# A nanobody against a bacterial antibiotic biosynthesis monooxygenase

The target was a bacterial antibiotic biosynthesis monooxygenase, or possibly one domain of it. The site comprised a helical surface and the β-strands beside it.

Target sequence: MPFVTVSHWTATEVTDEMIAKADAKFVPLIKANGATGVQMVRTGDLSICVITQYADAATAQSAQAKIAGLREQVAKEFPMTMTSAHGGDVVGGS

The starting binder was a nanobody (VHH) with this sequence: DVQLVESGGGLVQPGGSLRLSCAASGFTFRIDSMGWFRQAPGKEREFIGGIMWSSGSPYYAVSVKGRFTISRDNSKNTLYLQMNSLRPEDTAVYYCAALVARFYPHFEMEMYWGQGTLVTVSS

Predicted starting complex, target first:
């Protein structure tokens, strides 16, 4: 079953340039760790939601250690950090 | 389910140093990472640095790199923030935070917060 994670991030600023740099750098790395899709969604002036799809739960779980290293890198390069995450099997939709 | 208590805030002169502590209790085995945030009057809460709990690897926001050191004492479940070369703009309420993971029944990570400790940098 496809597996999706949803993570929430807070920032001290969110600009089009910062989003473009993060998109160009981190989305390919997340996909290289097994994600089949990655979307960054602006949910507020200082908040971003990242939606990541995997082929299955095992792939998502094996990616978690590598994704933790990416979180550390994001904190060093961008004024943003993750504050929550949730994941589960896709049980509906198209 | 995880409780955090900060201590060590106070008044300090510019150029001075201060060490903050944050004691974690409860289900601390589920801590993924811990970190420090600060909120100056009239500003949004700012991430200043954290530590991956399993590796002990610290990381810092650009605004404080080189002046602040984050460390931990695993035996006491305590996070530290050593602040050096303090400036008036470092005046803020400093919050300890823990990102706590759970894998059953569903995957989730949630941020738990301390009450905050005031640091004032002034002559």
């Amino acid at each position: 079953m496809p597996f999706v994670t949803v993570s929430h991030w807070t920032a001290t600023e969110v600009t089009d340039e910062m989003i473009a740099k993060a998109d160009a750098k981190f989305v390919p790395l997340i996909k290289a760790n097994g994600a089949t899709g990655v979307q960054m969604v602006r949910t507020g002036d200082l908040s971003i939601c990242v939606i990541t799809q995997y082929a299955d739960a095992a792939t998502a779980q094996s990616a978690q250690a590598k994704i933790a290293g990416l979180r550390e890198q994001v904190a060093k390069e961008f004024p943003m950090t993750m504050t929550s995450a949730h994941g589960g099997d896709v049980v509906g939709g198209s | 389910d995880v409780q955090l208590v900060e201590s060590g805030g106070g008044l300090v002169q510019p150029g001075g140093s201060l060490r903050l502590s944050c004691a974690a209790s409860g289900f601390t085995f589920r801590i993924d990472s811990m970190g420090w945030f600060r909120q100056a009057p009239g500003k949004e809460r700012e991430f200043i640095g954290g530590i991956m709990w399993s590796s002990g690897s610290p990381y810092y926001a650009v605004s404080v790199k080189g002046r602040f050191t984050i460390s931990r004492d695993n035996s006491k479940n305590t996070l530290y923030l050593q602040m050096n070369s303090l400036r008036p703009e470092d005046t803020a309420v400093y919050y300890c935070a823990a990102l706590v993971a759970r894998f059953y029944p569903h995957f989730e990570m949630e941020m738990y917060w301390g009450q905050g400790t005031l640091v004032t940098v002034s002559s």

Residues are numbered sequentially along each chain, not by an antibody scheme. All structures and outcomes described here were computed, and none was measured in an experiment.

## CDR2 and CDR3 across the site

The first mutation, Y59T, replaced a CDR2 tyrosine that lay against the target's Glu72, Ala75 and Lys76. Predicted binding was much weaker, and the nanobody could not be placed reliably. Threonine was probably too short to cover the helix as the ring had.

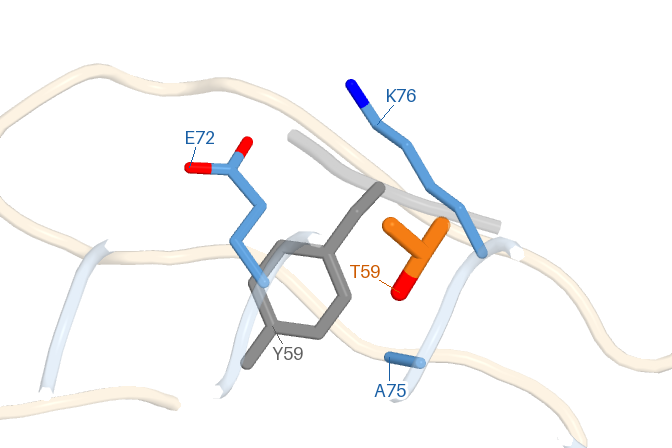
Y59T, with the old side chain in gray, the new one in orange and target residues Glu72, Ala75 and Lys76 in blue. Only one of the repeated predictions is pictured each time, with dashes for its possible hydrogen bonds; only those that persist from model to model count as bonds in the text.

F107Y added a hydroxyl to a CDR3 residue that touched the target's Ala85, His86 and Gly87 and shared a backbone hydrogen bond with Gly87. Predicted binding was essentially unchanged, and the mutation was not kept. Tyrosine preserved those contacts, reached the target's Thr5 and hydrogen-bonded to Gln64, perhaps only repaying the cost of taking its hydroxyl out of water.

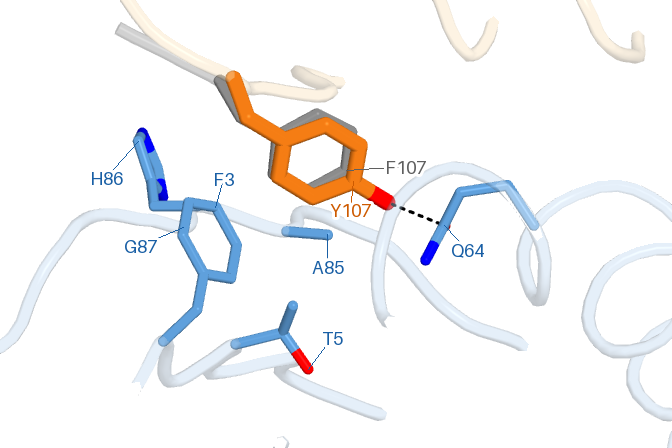
F107Y among target residues Phe3, Thr5, Gln64, Ala85, His86 and Gly87.

E110L replaced a CDR3 glutamate that hydrogen-bonded to the target's His86. The predicted effect was neutral, so glutamate stayed. Leucine only grazed the target's Thr83 and His86, suggesting that the bond was worth little.

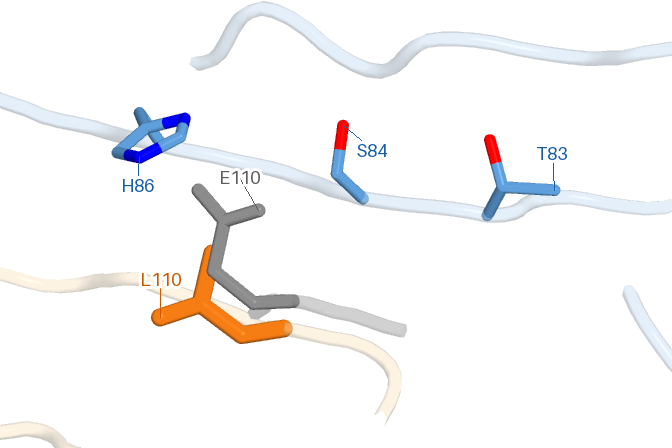
E110L beside target residues Thr83, Ser84 and His86.

P58L+E108A changed a CDR2 proline in faint contact with the target's Glu72 and Lys76, and a CDR3 glutamate resting on His86. Predicted binding stayed about level, and neither mutation was retained. Leu58 found no lasting partner, Ala108 still met His86, and the binder's Phe107 left the target's Ala85. The charge at position 108 appeared dispensable.

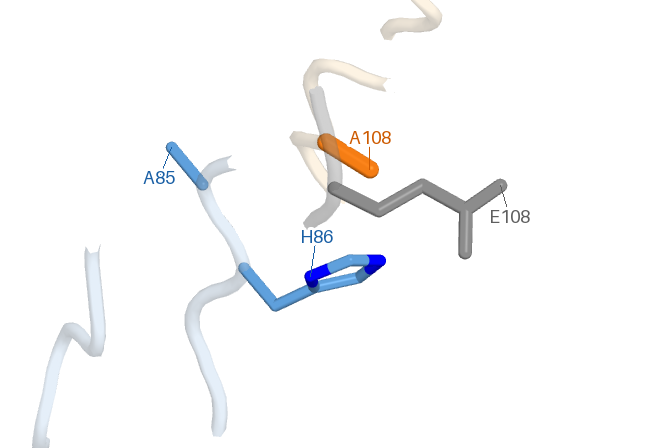
E108A with target residues Ala85 and His86.

D32S+F107Y combined the earlier tyrosine with a change to a CDR1 aspartate, which formed a salt bridge with the target's Arg71. The predicted effect was strongly negative, with no dependable binding geometry. Because F107Y alone had been neutral, the likely cause was D32S, which left no charge to pair with the arginine.

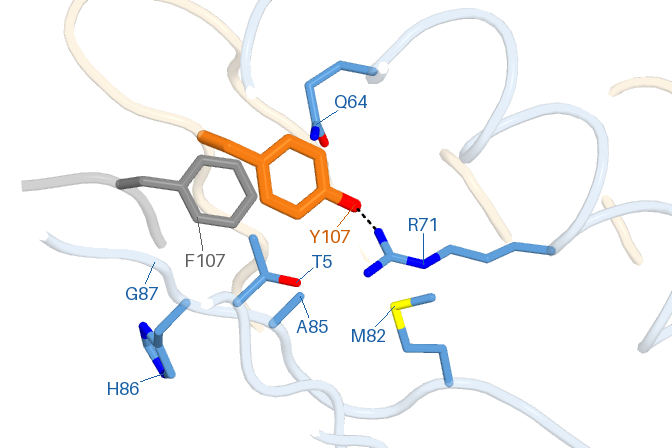
F107Y with target residues including Gln64, Arg71, His86 and Gly87.

## The helix face and its neighboring strand

M52F exchanged a CDR2 methionine that only brushed the target's Ala68, Arg71 and Glu72. Predicted binding became much stronger, making this the best design so far. Phe52 settled against Arg71, Glu72 and Ala75, and the binder's Phe37 gained contact with the target's Thr10. The rigid ring probably covered the alanine and the nonpolar stems of the charged residues better than flexible methionine.

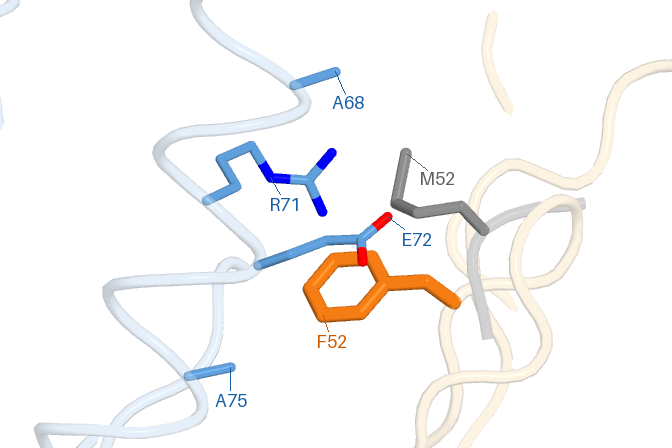
M52F facing target residues Ala68, Arg71, Glu72 and Ala75.

On that background, L99Q+E110S altered a CDR3 leucine seated on the target's Met82 and Thr83, along with the glutamate bonded to His86. Predicted binding was sharply reduced, and the model could not settle on a complex. Since position 110 had tolerated losing its bond, suspicion fell on polar glutamine in a nonpolar contact, although neither mutation was tested alone.

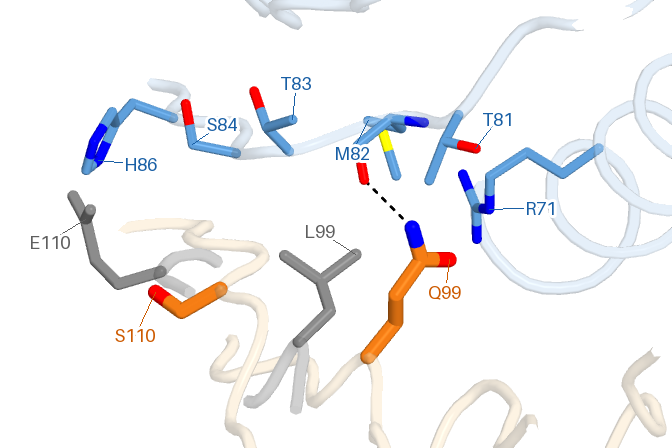
L99Q+E110S near target residues including Met82, Thr83 and His86.

E110K reversed the charge of the same glutamate, the partner of the target's His86. This made no appreciable difference to predicted binding and was not adopted. Lysine merely skimmed the target's Thr83, again implying that the hydrogen bond was optional.

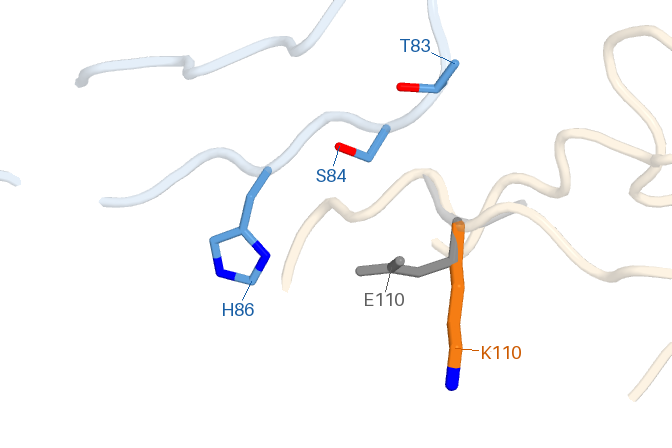
E110K alongside target residues Thr83, Ser84 and His86.

P58T+A101K changed one residue each in CDR2 and CDR3, neither in steady contact with the target. Predicted binding improved, and both mutations were carried forward. The Thr58 backbone hydrogen-bonded to the target's Lys76, while Lys101 found no regular partner. The binder's Tyr104 gained a hydrogen bond to Gln61, and its Phe107 met the target's Phe3 and Ala60, giving up the Ala85 contact and the Gly87 backbone bond. The loops may have resettled, but neither mutation could be credited separately.

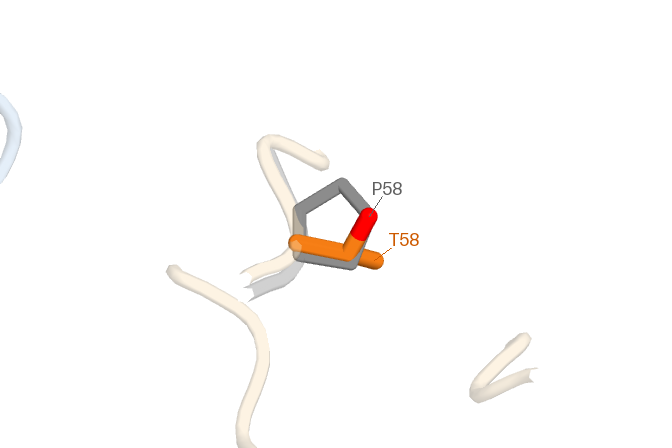
P58T, with no target residue near enough to be drawn.

Y59I revisited the CDR2 tyrosine, which by then touched the target's Ala75 and Thr81 and hydrogen-bonded to the latter. The mutant had weaker predicted binding. Isoleucine met Ala75, Pro79 and Met80 but not Thr81, and the binder's Thr58 and Tyr104 lost their hydrogen bonds. Spanning helix and strand seemed to call for the reach and polar tip of tyrosine.

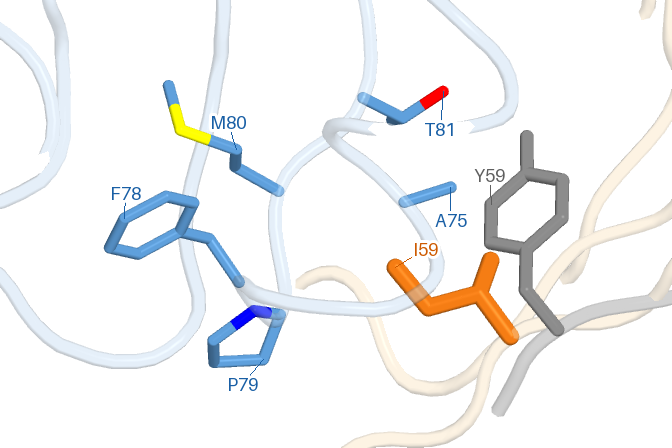
Y59I with target residues Ala75, Phe78, Pro79, Met80 and Thr81.

F52M restored methionine in place of the ring lying across the target's Arg71, Glu72 and Ala75. Predicted binding fell steeply. Methionine held only Glu72, and the binder's Thr58, Tyr59 and Tyr104 lost hydrogen bonds. New contacts from its Ser57 to Glu72 and its Met109 to Arg71 did not compensate, suggesting that the ring also steadied the wider interface.

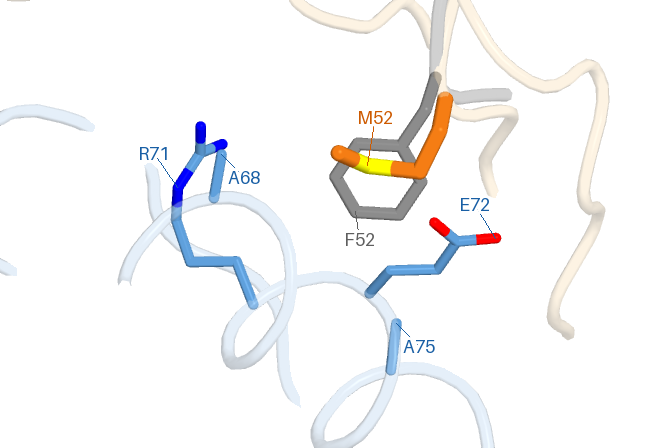
F52M opposite target residues Ala68, Arg71, Glu72 and Ala75.

## Polar and aromatic contacts of the three loops

Y104F removed the hydroxyl from the CDR3 tyrosine that hydrogen-bonded to the target's Gln61. The predicted effect was negligible, and the best design so far stood. Phe104 had no persistent contact, and the binder's Phe107 drew away from the target's Gly87. The Gln61 bond apparently contributed little.

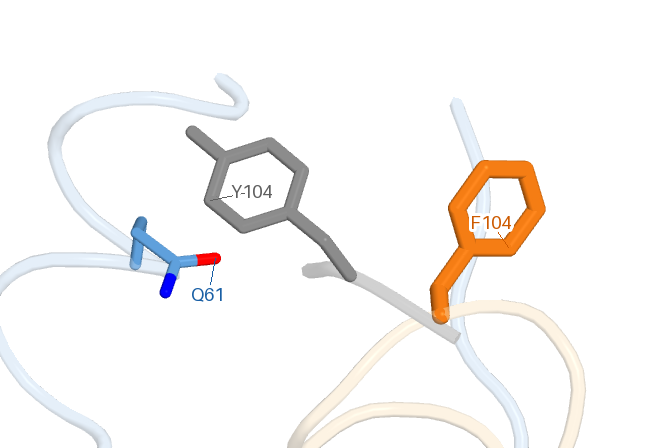
Y104F next to target residue Gln61.

D32E+E110Y lengthened the acid paired with the target's Arg71 and replaced the glutamate bonded to His86. Predicted binding was far weaker, and no trustworthy arrangement emerged. The salt bridge may have depended on aspartate's length as well as its charge, but harm from the bulky Tyr110 could not be excluded.

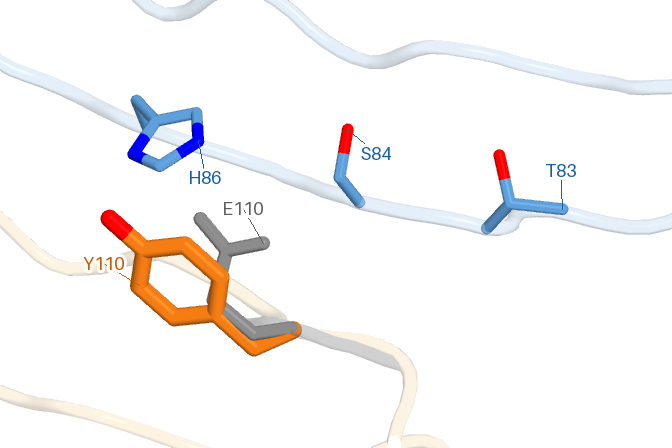
E110Y, laid onto the earlier design's pose, with target residues Thr83, Ser84 and His86.

F52L+Y59E replaced two CDR2 rings, one on the target's Arg71, Glu72 and Ala75 and the other on Ala75 and Thr81. A large reduction in predicted binding followed. Leu52 no longer reached Ala75, and Glu59 turned to the target's Met80, bonding to its backbone. The binder's Phe47 gained contact with Thr10, but its Thr58 and Tyr104 lost their hydrogen bonds and its Phe107 left Phe3. Lost aromatic surface was a plausible cause, though each mutation's share was unknown.

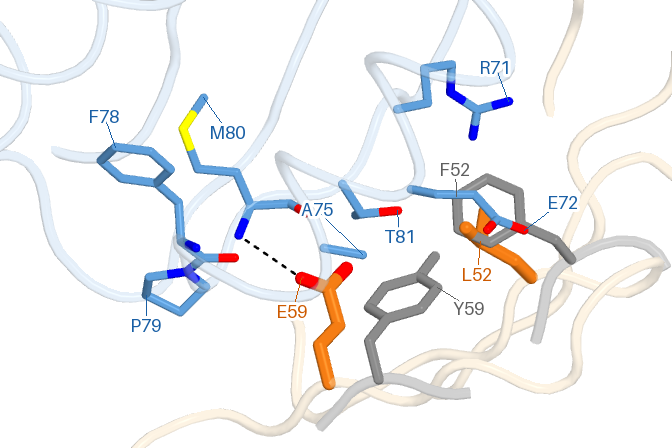
F52L+Y59E amid target residues including Arg71, Glu72, Ala75, Met80 and Thr81.

S55Y+E110D changed two hydrogen-bonding residues, a CDR2 serine linked to the target's Glu72 and the glutamate linked to His86. The predicted effect was severely negative, leaving the binder's position uncertain. Tyrosine may have been too large for the serine's place by the helix, although Asp110 could also have contributed.

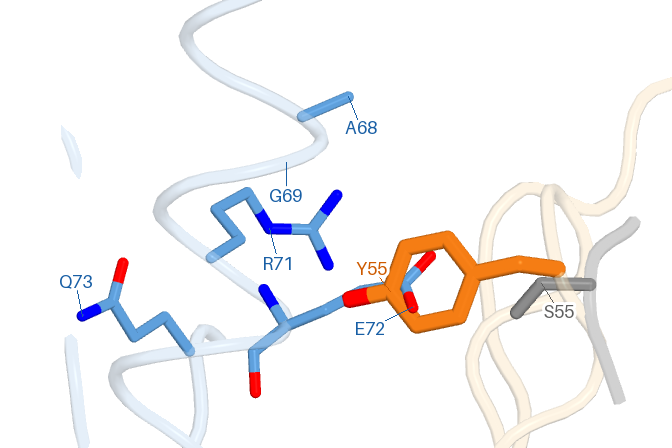
S55Y, superimposed on the earlier design's pose, with target residues including Ala68, Arg71 and Glu72.

F52K+E108Y substituted the ring covering the target's Arg71, Glu72 and Ala75, and the glutamate against His86. Predicted binding was greatly reduced, with no convincing placement. Lysine removed the ring and brought a positive charge near Arg71, a likely penalty, but the effect of Tyr108 was not isolated.

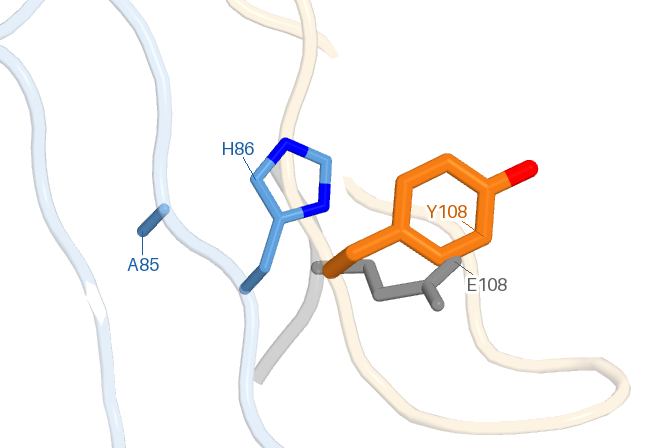
E108Y beside target residues Ala85 and His86.

S33T+Y104F added a methyl group to a CDR1 serine at the fringe of the target's Arg71 and again changed the tyrosine bonded to Gln61. The predicted effect was positive, and this mutant became the best design so far. Thr33 and Phe104 only grazed Arg71 and Gln61 respectively, and the binder's Glu110 lost its bond to His86. Since Y104F alone had been neutral, S33T probably supplied the gain, by itself or with Phe104. The contacts did not explain how.

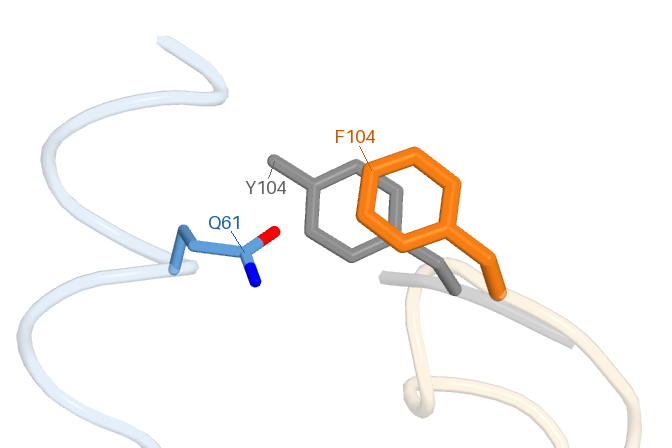
Y104F shown with target residue Gln61.

## The CDR3 backbone

H106P replaced a histidine whose backbone hydrogen-bonded to the target's Gln64. Predicted binding hardly moved, and histidine was retained. Proline made no sustained contact, so this bond too seemed expendable.

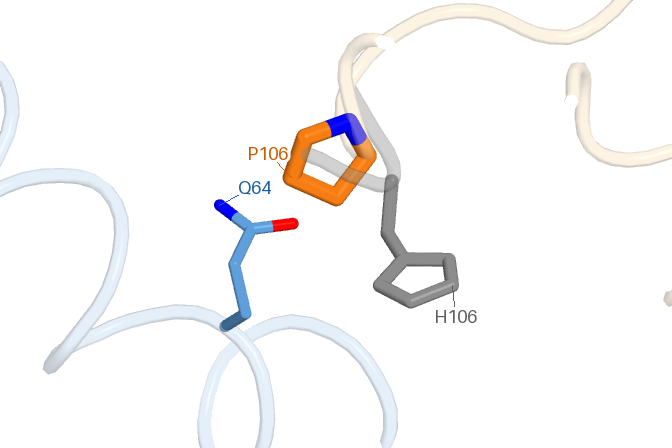
H106P near target residue Gln64.

M109N changed a methionine that lay against the target's Ala85 and paired with it backbone to backbone. Much weaker predicted binding resulted. Asparagine kept both interactions, and the binder's Ser57 gained a hydrogen bond to the target's Lys76, so the contacts did not account for the loss. A short polar amide may have been a poor substitute for methionine's nonpolar bulk.

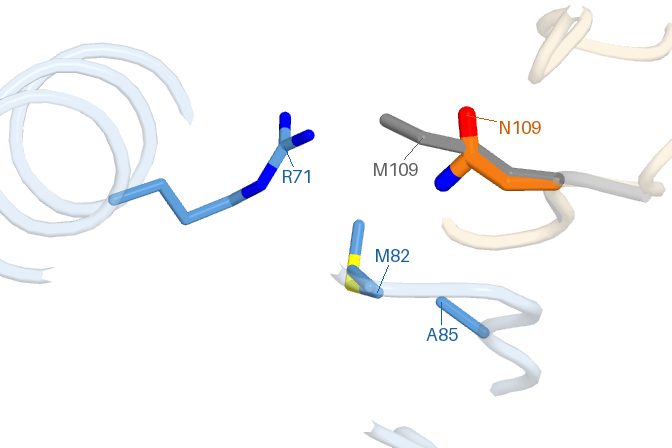
M109N with target residues Arg71, Met82 and Ala85.

## The interface as a whole

The best design overall carried S33T+M52F+P58T+A101K+Y104F. Its interface was modelled with confidence, and its predicted binding was much stronger than that of the starting nanobody.

Final sequence: DVQLVESGGGLVQPGGSLRLSCAASGFTFRIDTMGWFRQAPGKEREFIGGIFWSSGSTYYAVSVKGRFTISRDNSKNTLYLQMNSLRPEDTAVYYCAALVKRFFPHFEMEMYWGQGTLVTVSS

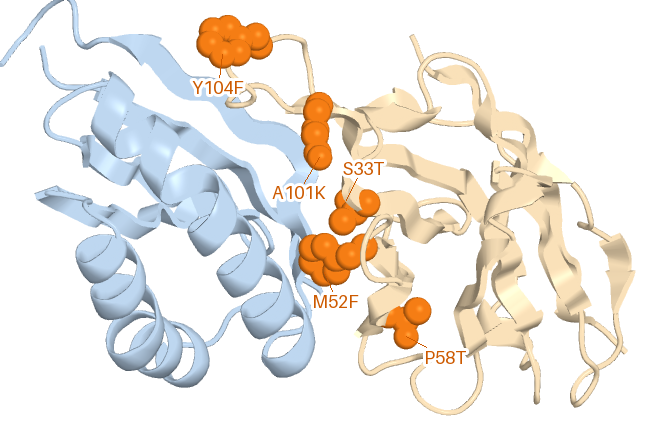
The final complex, with the target in pale blue, the binder in pale orange and side chains that differ from the start as orange spheres.

Along the target's helix, the predictions favored two binder rings: Phe52 over Arg71, Glu72 and Ala75, and Tyr59 reaching from Ala75 to Thr81. They also favored methionine at position 109, whose backbone paired with the target's strand. Double mutants gave less direct support for Asp32 opposite Arg71, threonine at 33, a small polar residue at 55, nonpolar leucine at 99, and Thr58 together with Lys101.

Binder position 107 accepted either phenylalanine or tyrosine, while individual hydrogen bonds from 104, 106 and 110 mattered little. The predictions favored keeping the aromatic cover and the aspartate salt bridge, and avoiding nonaromatic residues at 52 and 59, polar ones at 109 and probably 99, and possibly bulk at 55.